The starting design was a 73-residue minibinder modelled against the cytoskeletal protein CcmA, a bactofilin from Sinobacterium.

Target sequence: MFGKKSSTATFSNATTLVAYGTLIKGDIQFAGTLEIEGRIEGNISAESGSKATVRILERGEVEGDINVPSAIVNGRVAGNVYSNEHLELASNAVIDGSVHYNVIEMAKGAQVNGNLMHATDQPEVKAIEHFADGVADGEAEPC

Starting binder: QSSRLLFLRRLRELSNRNLPIDDIASVRIIFNVQDNGEDKVRVEFLYKDGSEEVILFDDEEFAEANNIRLLDQ

A model of the two together, with the target as the first chain:
């Protein structure tokens, strides 16, 4: 009798901690929760289709872009942040880059050294581009 | 990028100033700085020629214009 165990179903509730004093060079793809007190030099992304959250704690540092559904930032990010569900910038957050968000909460002292780009800014612009093709039909000019 | 343009246009409208958007190289945003006991959002504009401009926005007006929820206290 031997136990074979499939490792295929363990990602949804896992928590990964990058402790203070740890340096990771390279990109990270994760599911579940990623908590960072150390330093990451690389991009952080969620596994496709997962409900992932990254938490960058006060001493946490990231040099690279972050692309996740949900993020809570209380440390430093040098790069762009893309969050399509929920983003919280806590009091010690410093983002050196632009922030792309759907829902964002910000605390006193949070700092963004870049642009704030809300999710609705992008899909609507593509629709305007399609309308310009329709104007080429030579009907009434709306302006 | 068109989303950046929309963001900068919102800041121009909220400031009620003729910000030269095409000349802005970068923006720094600091939430809830104190100004005479009132919470403001400090926005520092760095222009492509190296000059800088600072505008203080009312925090509630800034948040509403940018779809931001302010965390209370």
């Amino acid at each position: 009798m031997f136990g074979k165990k499939s490792s295929t179903a363990t990602f949804s509730n896992a928590t990964t901690l990058v402790a203070y004093g740890t340096l990771i060079k390279g990109d990270i793809q994760f599911a579940g929760t990623l908590e960072i007190e150390g330093r990451i030099e690389g991009n952080i992304s969620a596994e496709s289709g997962s409900k992932a959250t990254v938490r960058i704690l006060e001493r946490g540092e990231v040099e690279g872009d972050i692309n996740v559904p949900s993020a809570i930032v209380n440390g430093r990010v040098a790069g762009n942040v893309y969050s399509n569900e929920h983003l919280e910038l806590a009091s010690n957050a410093v983002i050196d880059g632009s922030v792309h968000y759907n829902v964002i909460e910000m605390a006193k002292g949070a700092q963004v050294n870049g642009n704030l780009m809300h999710a609705t800014d992008q899909p609507e612009v593509k629709a305007i581009e399609h309308f310009a093709d329709g104007v080429a039909d030579g009907e009434a000019e709306p302006c | 990028q068109s989303s950046r343009l929309l963001f900068l246009r919102r800041l121009r409208e909220l400031s009620n100033r003729n910000l030269p958007i095409d000349d802005i190289a970068s923006v720094r945003i600091i939430f809830n700085v104190q100004d005479n006991g009132e919470d403001k959002v400090r926005v520092e504009f760095l222009y492509k020629d190296g000059s800088e401009e600072v505008i203080l926005f009312d925090d509630e007006e800034f948040a509403e214009a940018n779809n931001i929820r302010l965390l209370d206290q």

The binder held on in three places. Its first helix laid F7 against the target's N115 and L116 and put R10 in a salt bridge with target D121. Its first strand formed backbone hydrogen bonds along the target from G109 to G114. Its C-terminal loop paired with the backbone of target I104 and M106. However plausible, all structures and binding effects here are predictions, not measurements.

Each mutant was compared with the parent, meaning the best design up to that point.

## Mutant 1: S2I+R28I+L70K

Predicted affinity decreased with S2I+R28I+L70K. The binder's R28, on the first strand, had rested on target Q111 and hydrogen-bonded to N113. The mutant sat differently, with I28 against target L23 and the loop's K70 grazing target residues 27 to 29. Losing the arginine's bond may have helped dislodge it, though no change was tested alone.

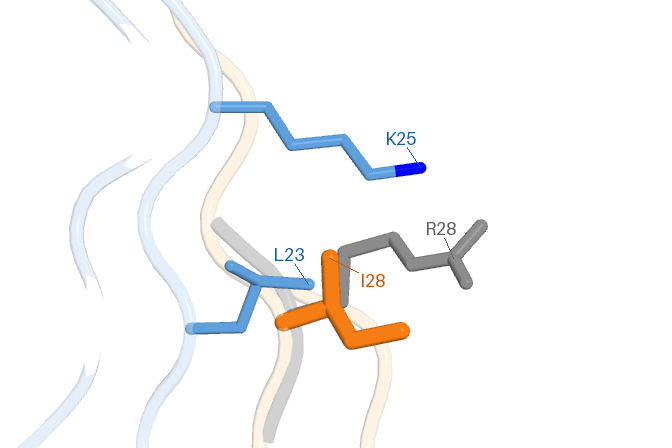
R28I near target L23 and K25, with the old binder laid onto the new pose (old side chain gray, new one orange, target residues blue). Only one of the repeated predictions is pictured each time, with dashes for its possible hydrogen bonds; the description keeps to bonds found in a majority of the models.

## Mutant 2: R10L+F31Y+N67F

R10L+F31Y+N67F brought a large decrease in predicted affinity, and the binder could not be placed reliably. In the parent, F31 had met target M106 and N67 had met target H118. Leucine cannot reproduce R10's salt bridge, which makes it one likely culprit.

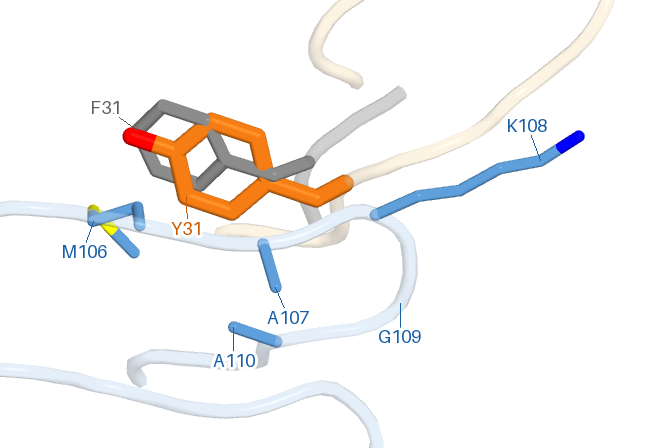
F31Y overlaid on the parent's pose, beside target M106 through A110.

## Mutant 3: Q34W

Q34W left predicted affinity about the same, so it was not kept. The binder's Q34 had only brushed target K108, and tryptophan found no lasting contact, suggesting that this strand position contributed little.

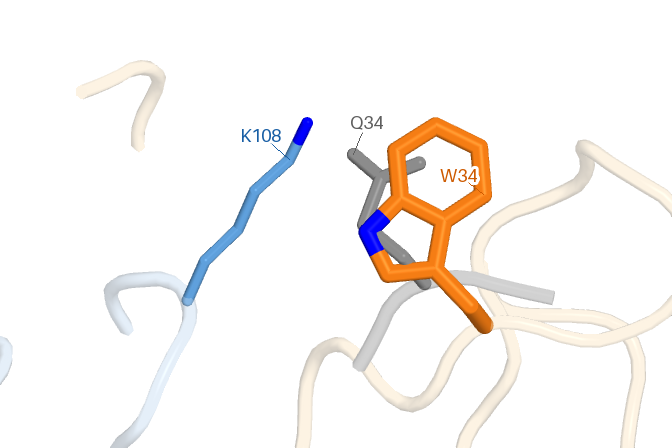
Q34W with target K108.

## Mutant 4: R10H+I68V

With R10H+I68V, predicted affinity decreased sharply, and no dependable binding mode emerged. Histidine is shorter than arginine and mostly neutral, so it is a poorer partner for target D121. Valine trimmed a loop side chain that had leaned on target I104 and M106. Either could have mattered.

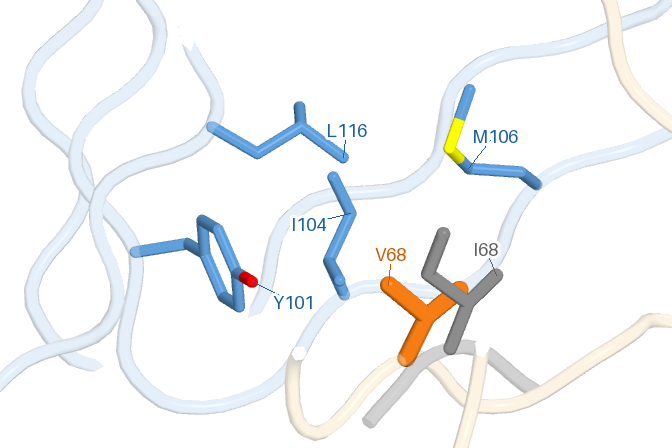
I68V among target Y101, I104, M106 and L116.

## Mutant 5: I29Q

The single change I29Q increased predicted affinity. Like isoleucine, glutamine at this strand position bonded through its backbone to target V112 and touched L116. It also added a hydrogen bond to the backbone of target G114. An amide can satisfy an exposed backbone group where a hydrocarbon cannot, which probably explains the gain. This mutant became the parent.

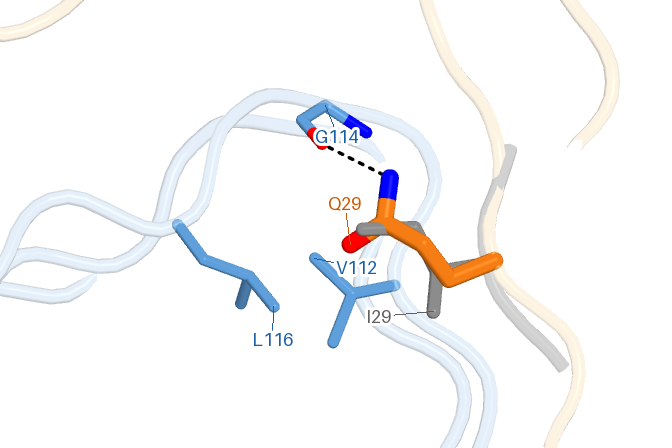
I29Q with target V112, G114 and L116.

## Mutant 6: L6F+F31R+N67Y

L6F+F31R+N67Y decreased predicted affinity greatly and left the binder's placement uncertain. The replaced residues had touched target D121, M106 and H118, respectively. A charge beside the nonpolar M106 may have been costly, as may the new rings at the other sites.

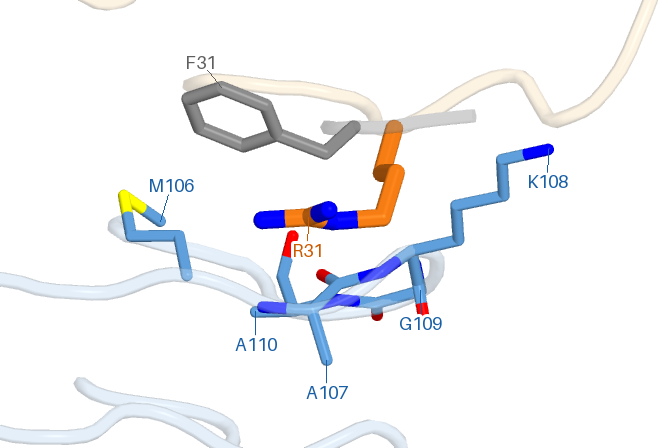
F31R superimposed on the parent's pose, near target M106 through A110.

## Mutant 7: R4V+V27Y

A steep decrease in predicted affinity followed R4V+V27Y. The helix's R4 had lain against target N115, while V27 had paired with the backbone of target G114. A bulky tyrosine might disrupt that pairing, but without a trustworthy model of the complex this remains a guess.

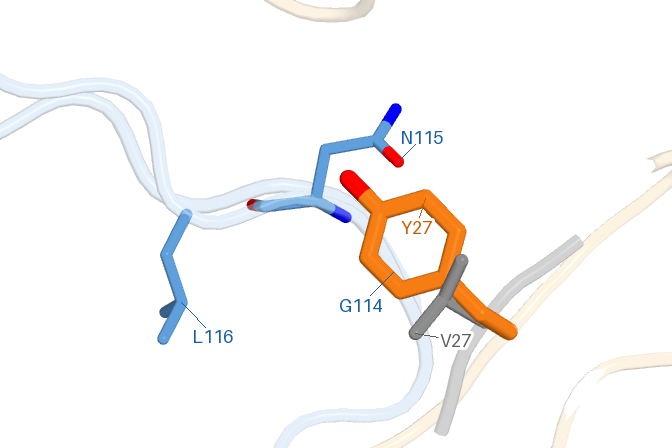
V27Y placed on the parent's pose, with target G114, N115 and L116.

## Mutant 8: R10F

On its own, R10F caused a large decrease in predicted affinity, with no convincing bound arrangement. Arginine had supplied both the salt bridge to target D121 and a hydrogen bond to the backbone of L116. Phenylalanine can make neither. This strengthened the suspicion that losing R10 had also hurt mutants 2 and 4.

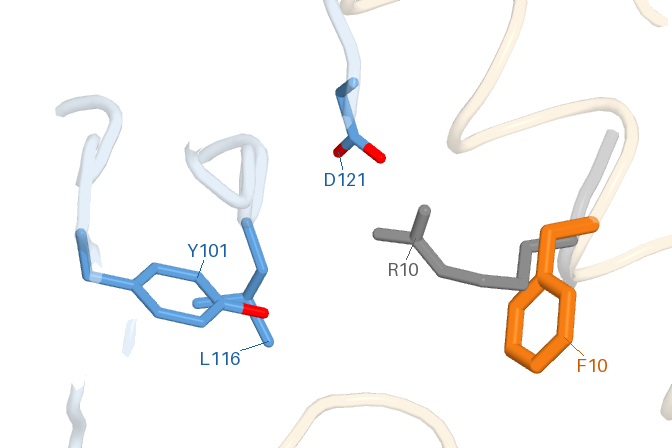
R10F overlaid on the parent's pose, with target Y101, L116 and D121.

## Mutant 9: Q1S+F31L+N67G

Predicted affinity increased with Q1S+F31L+N67G. The binder's F31 had touched target M106 and bonded to the backbone of G109 and A110, whereas L31 lay against target G109 and Q111. The strand pairing shifted too: the binder's I30 took over the backbone bond to target V112, and Q29 traded its bond to target G114 for one to Q111.

In the loop, G67 made only light contact around target H118, and S1 had no steady partner. The strand rearrangement may explain the gain, but no single change can be credited. All three were carried forward.

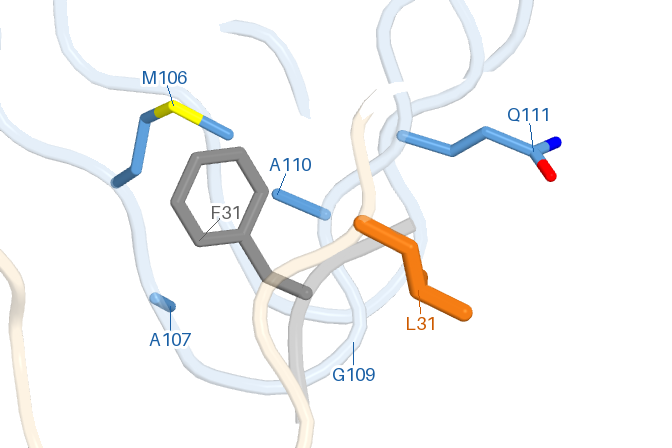
F31L with target M106, A107, G109, A110 and Q111.

## Mutant 10: F7M+L8T+R10F

F7M+L8T+R10F, all in the first helix, sharply decreased predicted affinity. No reliable complex resulted. The mutant gave up both the ring beside target L116 and the charge facing D121, and given mutant 8, R10F may have been enough.

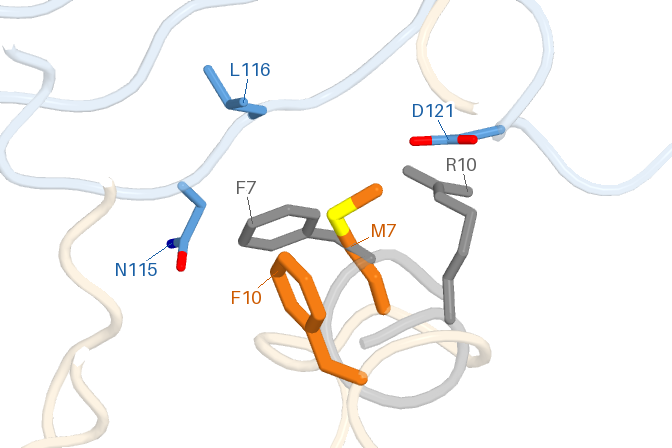
F7M and R10F laid onto the parent's pose, with target N115, L116 and D121.

## Mutant 11: S2A+N32M

S2A+N32M increased predicted affinity and became the new parent. On the binder's strand, methionine gave up asparagine's hydrogen bonds to the backbone of target M106 and A107, but kept the main-chain pairing with G109 and A110. It nestled against target M106 and A110 as well as A107 and K108. That broader nonpolar contact is the likelier explanation, since binder position 2 had no steady contact, although the changes were not separated.

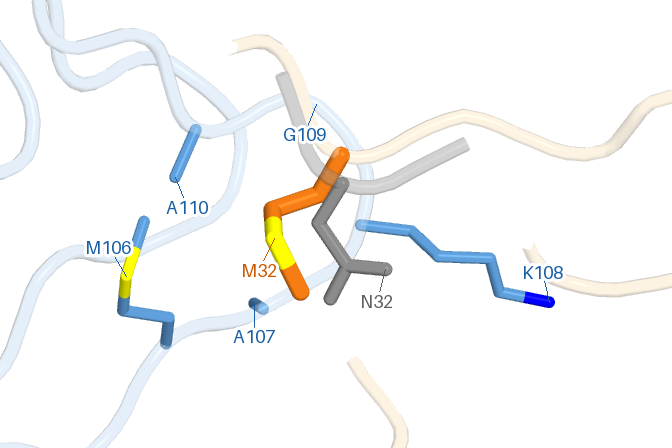
N32M beside target M106 through A110.

## Mutant 12: L31F

Restoring phenylalanine with L31F made no real difference to predicted affinity. The ring met target G109 and Q111 just as leucine had, while the binder's Q29 stopped resting on Q111. Extra bulk apparently offered no net benefit, and leucine stayed.

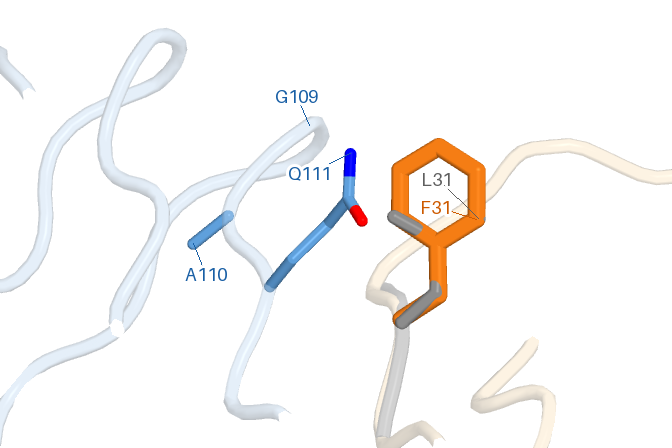
L31F with target G109, A110 and Q111.

## Mutant 13: S1K+Q29Y+L31V

Predicted affinity decreased greatly with S1K+Q29Y+L31V. The binder's Y29 lacked glutamine's hydrogen bond to target Q111 and bonded through its backbone to V112 and N113 instead. The shorter V31 no longer reached target G109, and K1 had no stable partner. A poorer fit along the strand seems a reasonable explanation.

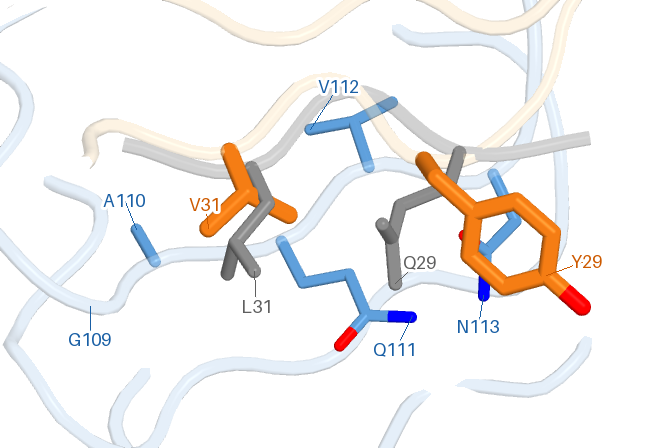
Q29Y and L31V along target G109 through N113.

## Mutant 14: R10Y+I68M

R10Y+I68M produced another large decrease in predicted affinity. In the loop, methionine preserved the contacts with target I104 and M106. In the helix, tyrosine lost the salt bridge to target D121 and found nothing in its place, again pointing to the missing arginine.

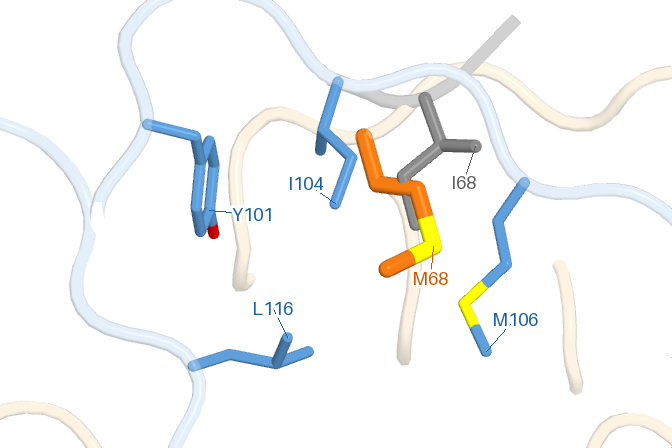
I68M among target Y101, I104, M106 and L116.

## Mutant 15: R28A+Y47F+N66L

With R28A+Y47F+N66L, predicted affinity increased. The contacts do not show why. Binder position 28 still just skimmed target N113, position 47 on the second strand stayed out of the interface, and position 66 on the second helix kept its backbone hydrogen bond to target Y101. All three changes passed into the parent.

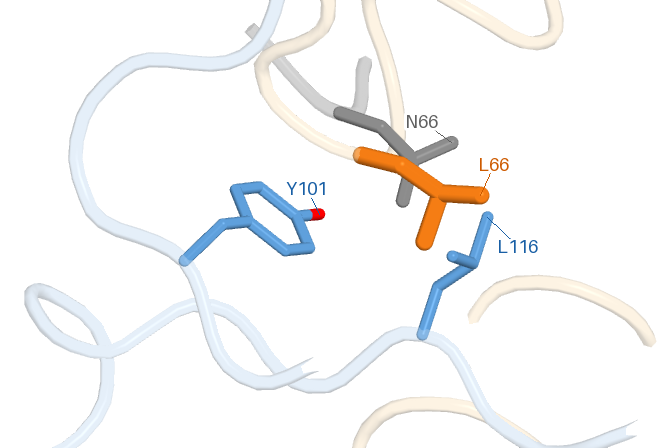
N66L with target Y101 and L116.

## Mutant 16: L31V+L66A

L31V+L66A decreased predicted affinity steeply. The smaller residues kept their respective contacts with target Q111 and Y101, but the binder's first helix lost its hold on target N115 and M117. The leucines may have helped support the binder's overall seating.

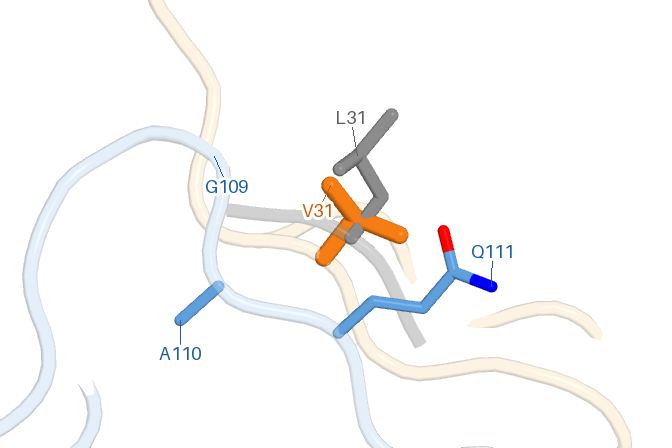
L31V with target G109, A110 and Q111.

## Mutant 17: L6Q

Predicted affinity was essentially unchanged by L6Q. Glutamine rested against target D121 as leucine had, suggesting that this helix contact did not need a hydrophobic side chain. The parent kept L6.

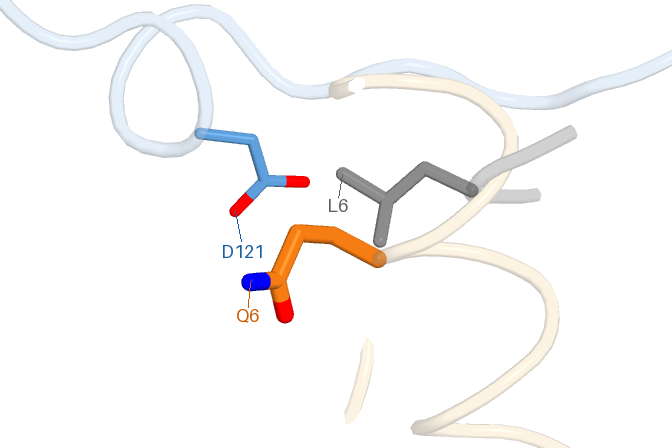
L6Q next to target D121.

## Mutant 18: F7Y+L66F

F7Y+L66F led to a large decrease in predicted affinity. The binder's Y7 gained a hydrogen bond to the backbone of target L116 and a contact with M117, and F66 kept the bond to target Y101. The binder's R4 did leave target N115, but the contacts hardly account for so large a drop. An added hydrogen bond did not guarantee a better prediction.

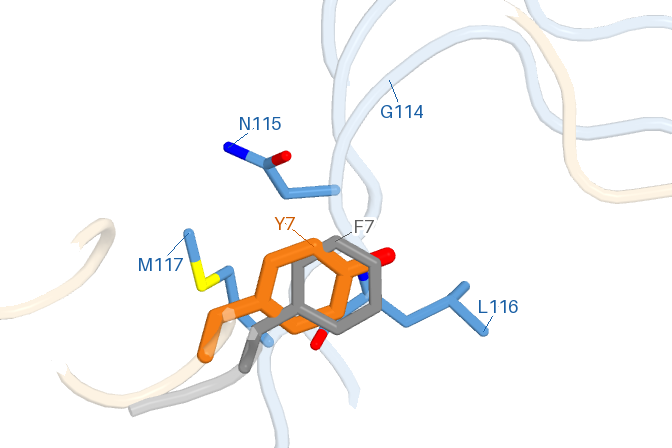
F7Y with target G114 through M117.

## Mutant 19: V27S+G67W+R69K

V27S+G67W+R69K sharply decreased predicted affinity, leaving the binder without a credible placement. The parent's V27 had sat against target G114, and its R69 across target V103 and E105. Shorter or more polar replacements may have weakened those contacts, or tryptophan may not have fitted where the loop had glycine. The parent was retained.

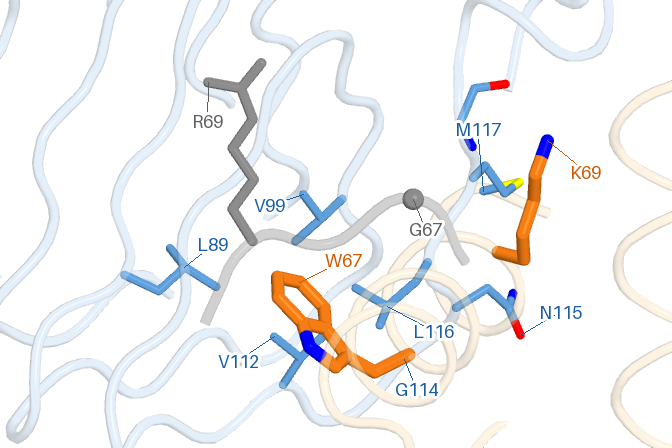
R69K and G67W laid onto the parent's pose, with target residues including L89, V99, L116 and H118.

## The final design

Mutant 15 was the best overall, with a confidently modelled interface and a large increase in predicted affinity over the start. It carried Q1S+S2A+R28A+I29Q+F31L+N32M+Y47F+N66L+N67G.

Final binder: SASRLLFLRRLRELSNRNLPIDDIASVAQILMVQDNGEDKVRVEFLFKDGSEEVILFDDEEFAEALGIRLLDQ

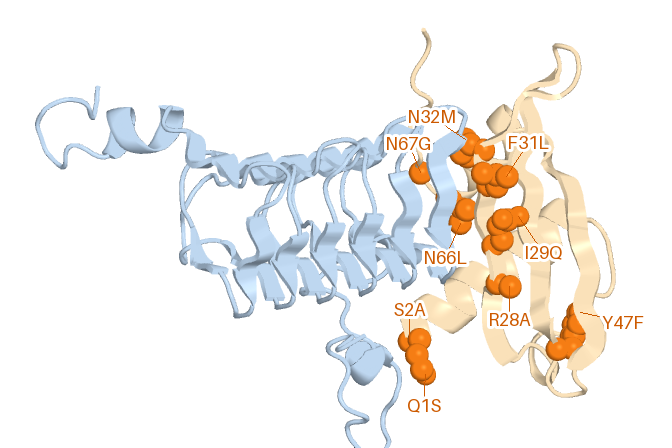
The final complex, with the target pale blue, the binder pale orange and side chains that differ from the start as orange spheres.

## What this target wants

In the binder's first helix, the predictions favored arginine at position 10, facing target D121. Every mutant that replaced it fared far worse, although only R10F was tested alone. Nearby, the binder's F7 covered target N115 and L116, while position 6 accepted leucine or glutamine.

Along the binder's strand, they favored backbone pairing with the target between G109 and G114, with V27 and I30 in close contact. The preferred side chains were glutamine at 29, leucine or phenylalanine at 31, and probably methionine at 32, beside target M106. In the final model, the binder's D39 also formed a salt bridge with target K108.

Toward the binder's C-terminus, the best model placed nonpolar F62 against target L116 and I68 against target I104 and M106, while the binder's R69 and L71 supplied backbone hydrogen bonds. It had leucine at 66 and glycine at 67.

Above all, the predictions argued against giving up R10. Valine at 31, aromatic residues at 67 and replacements for V27 also looked unfavorable, though each appeared only alongside other changes.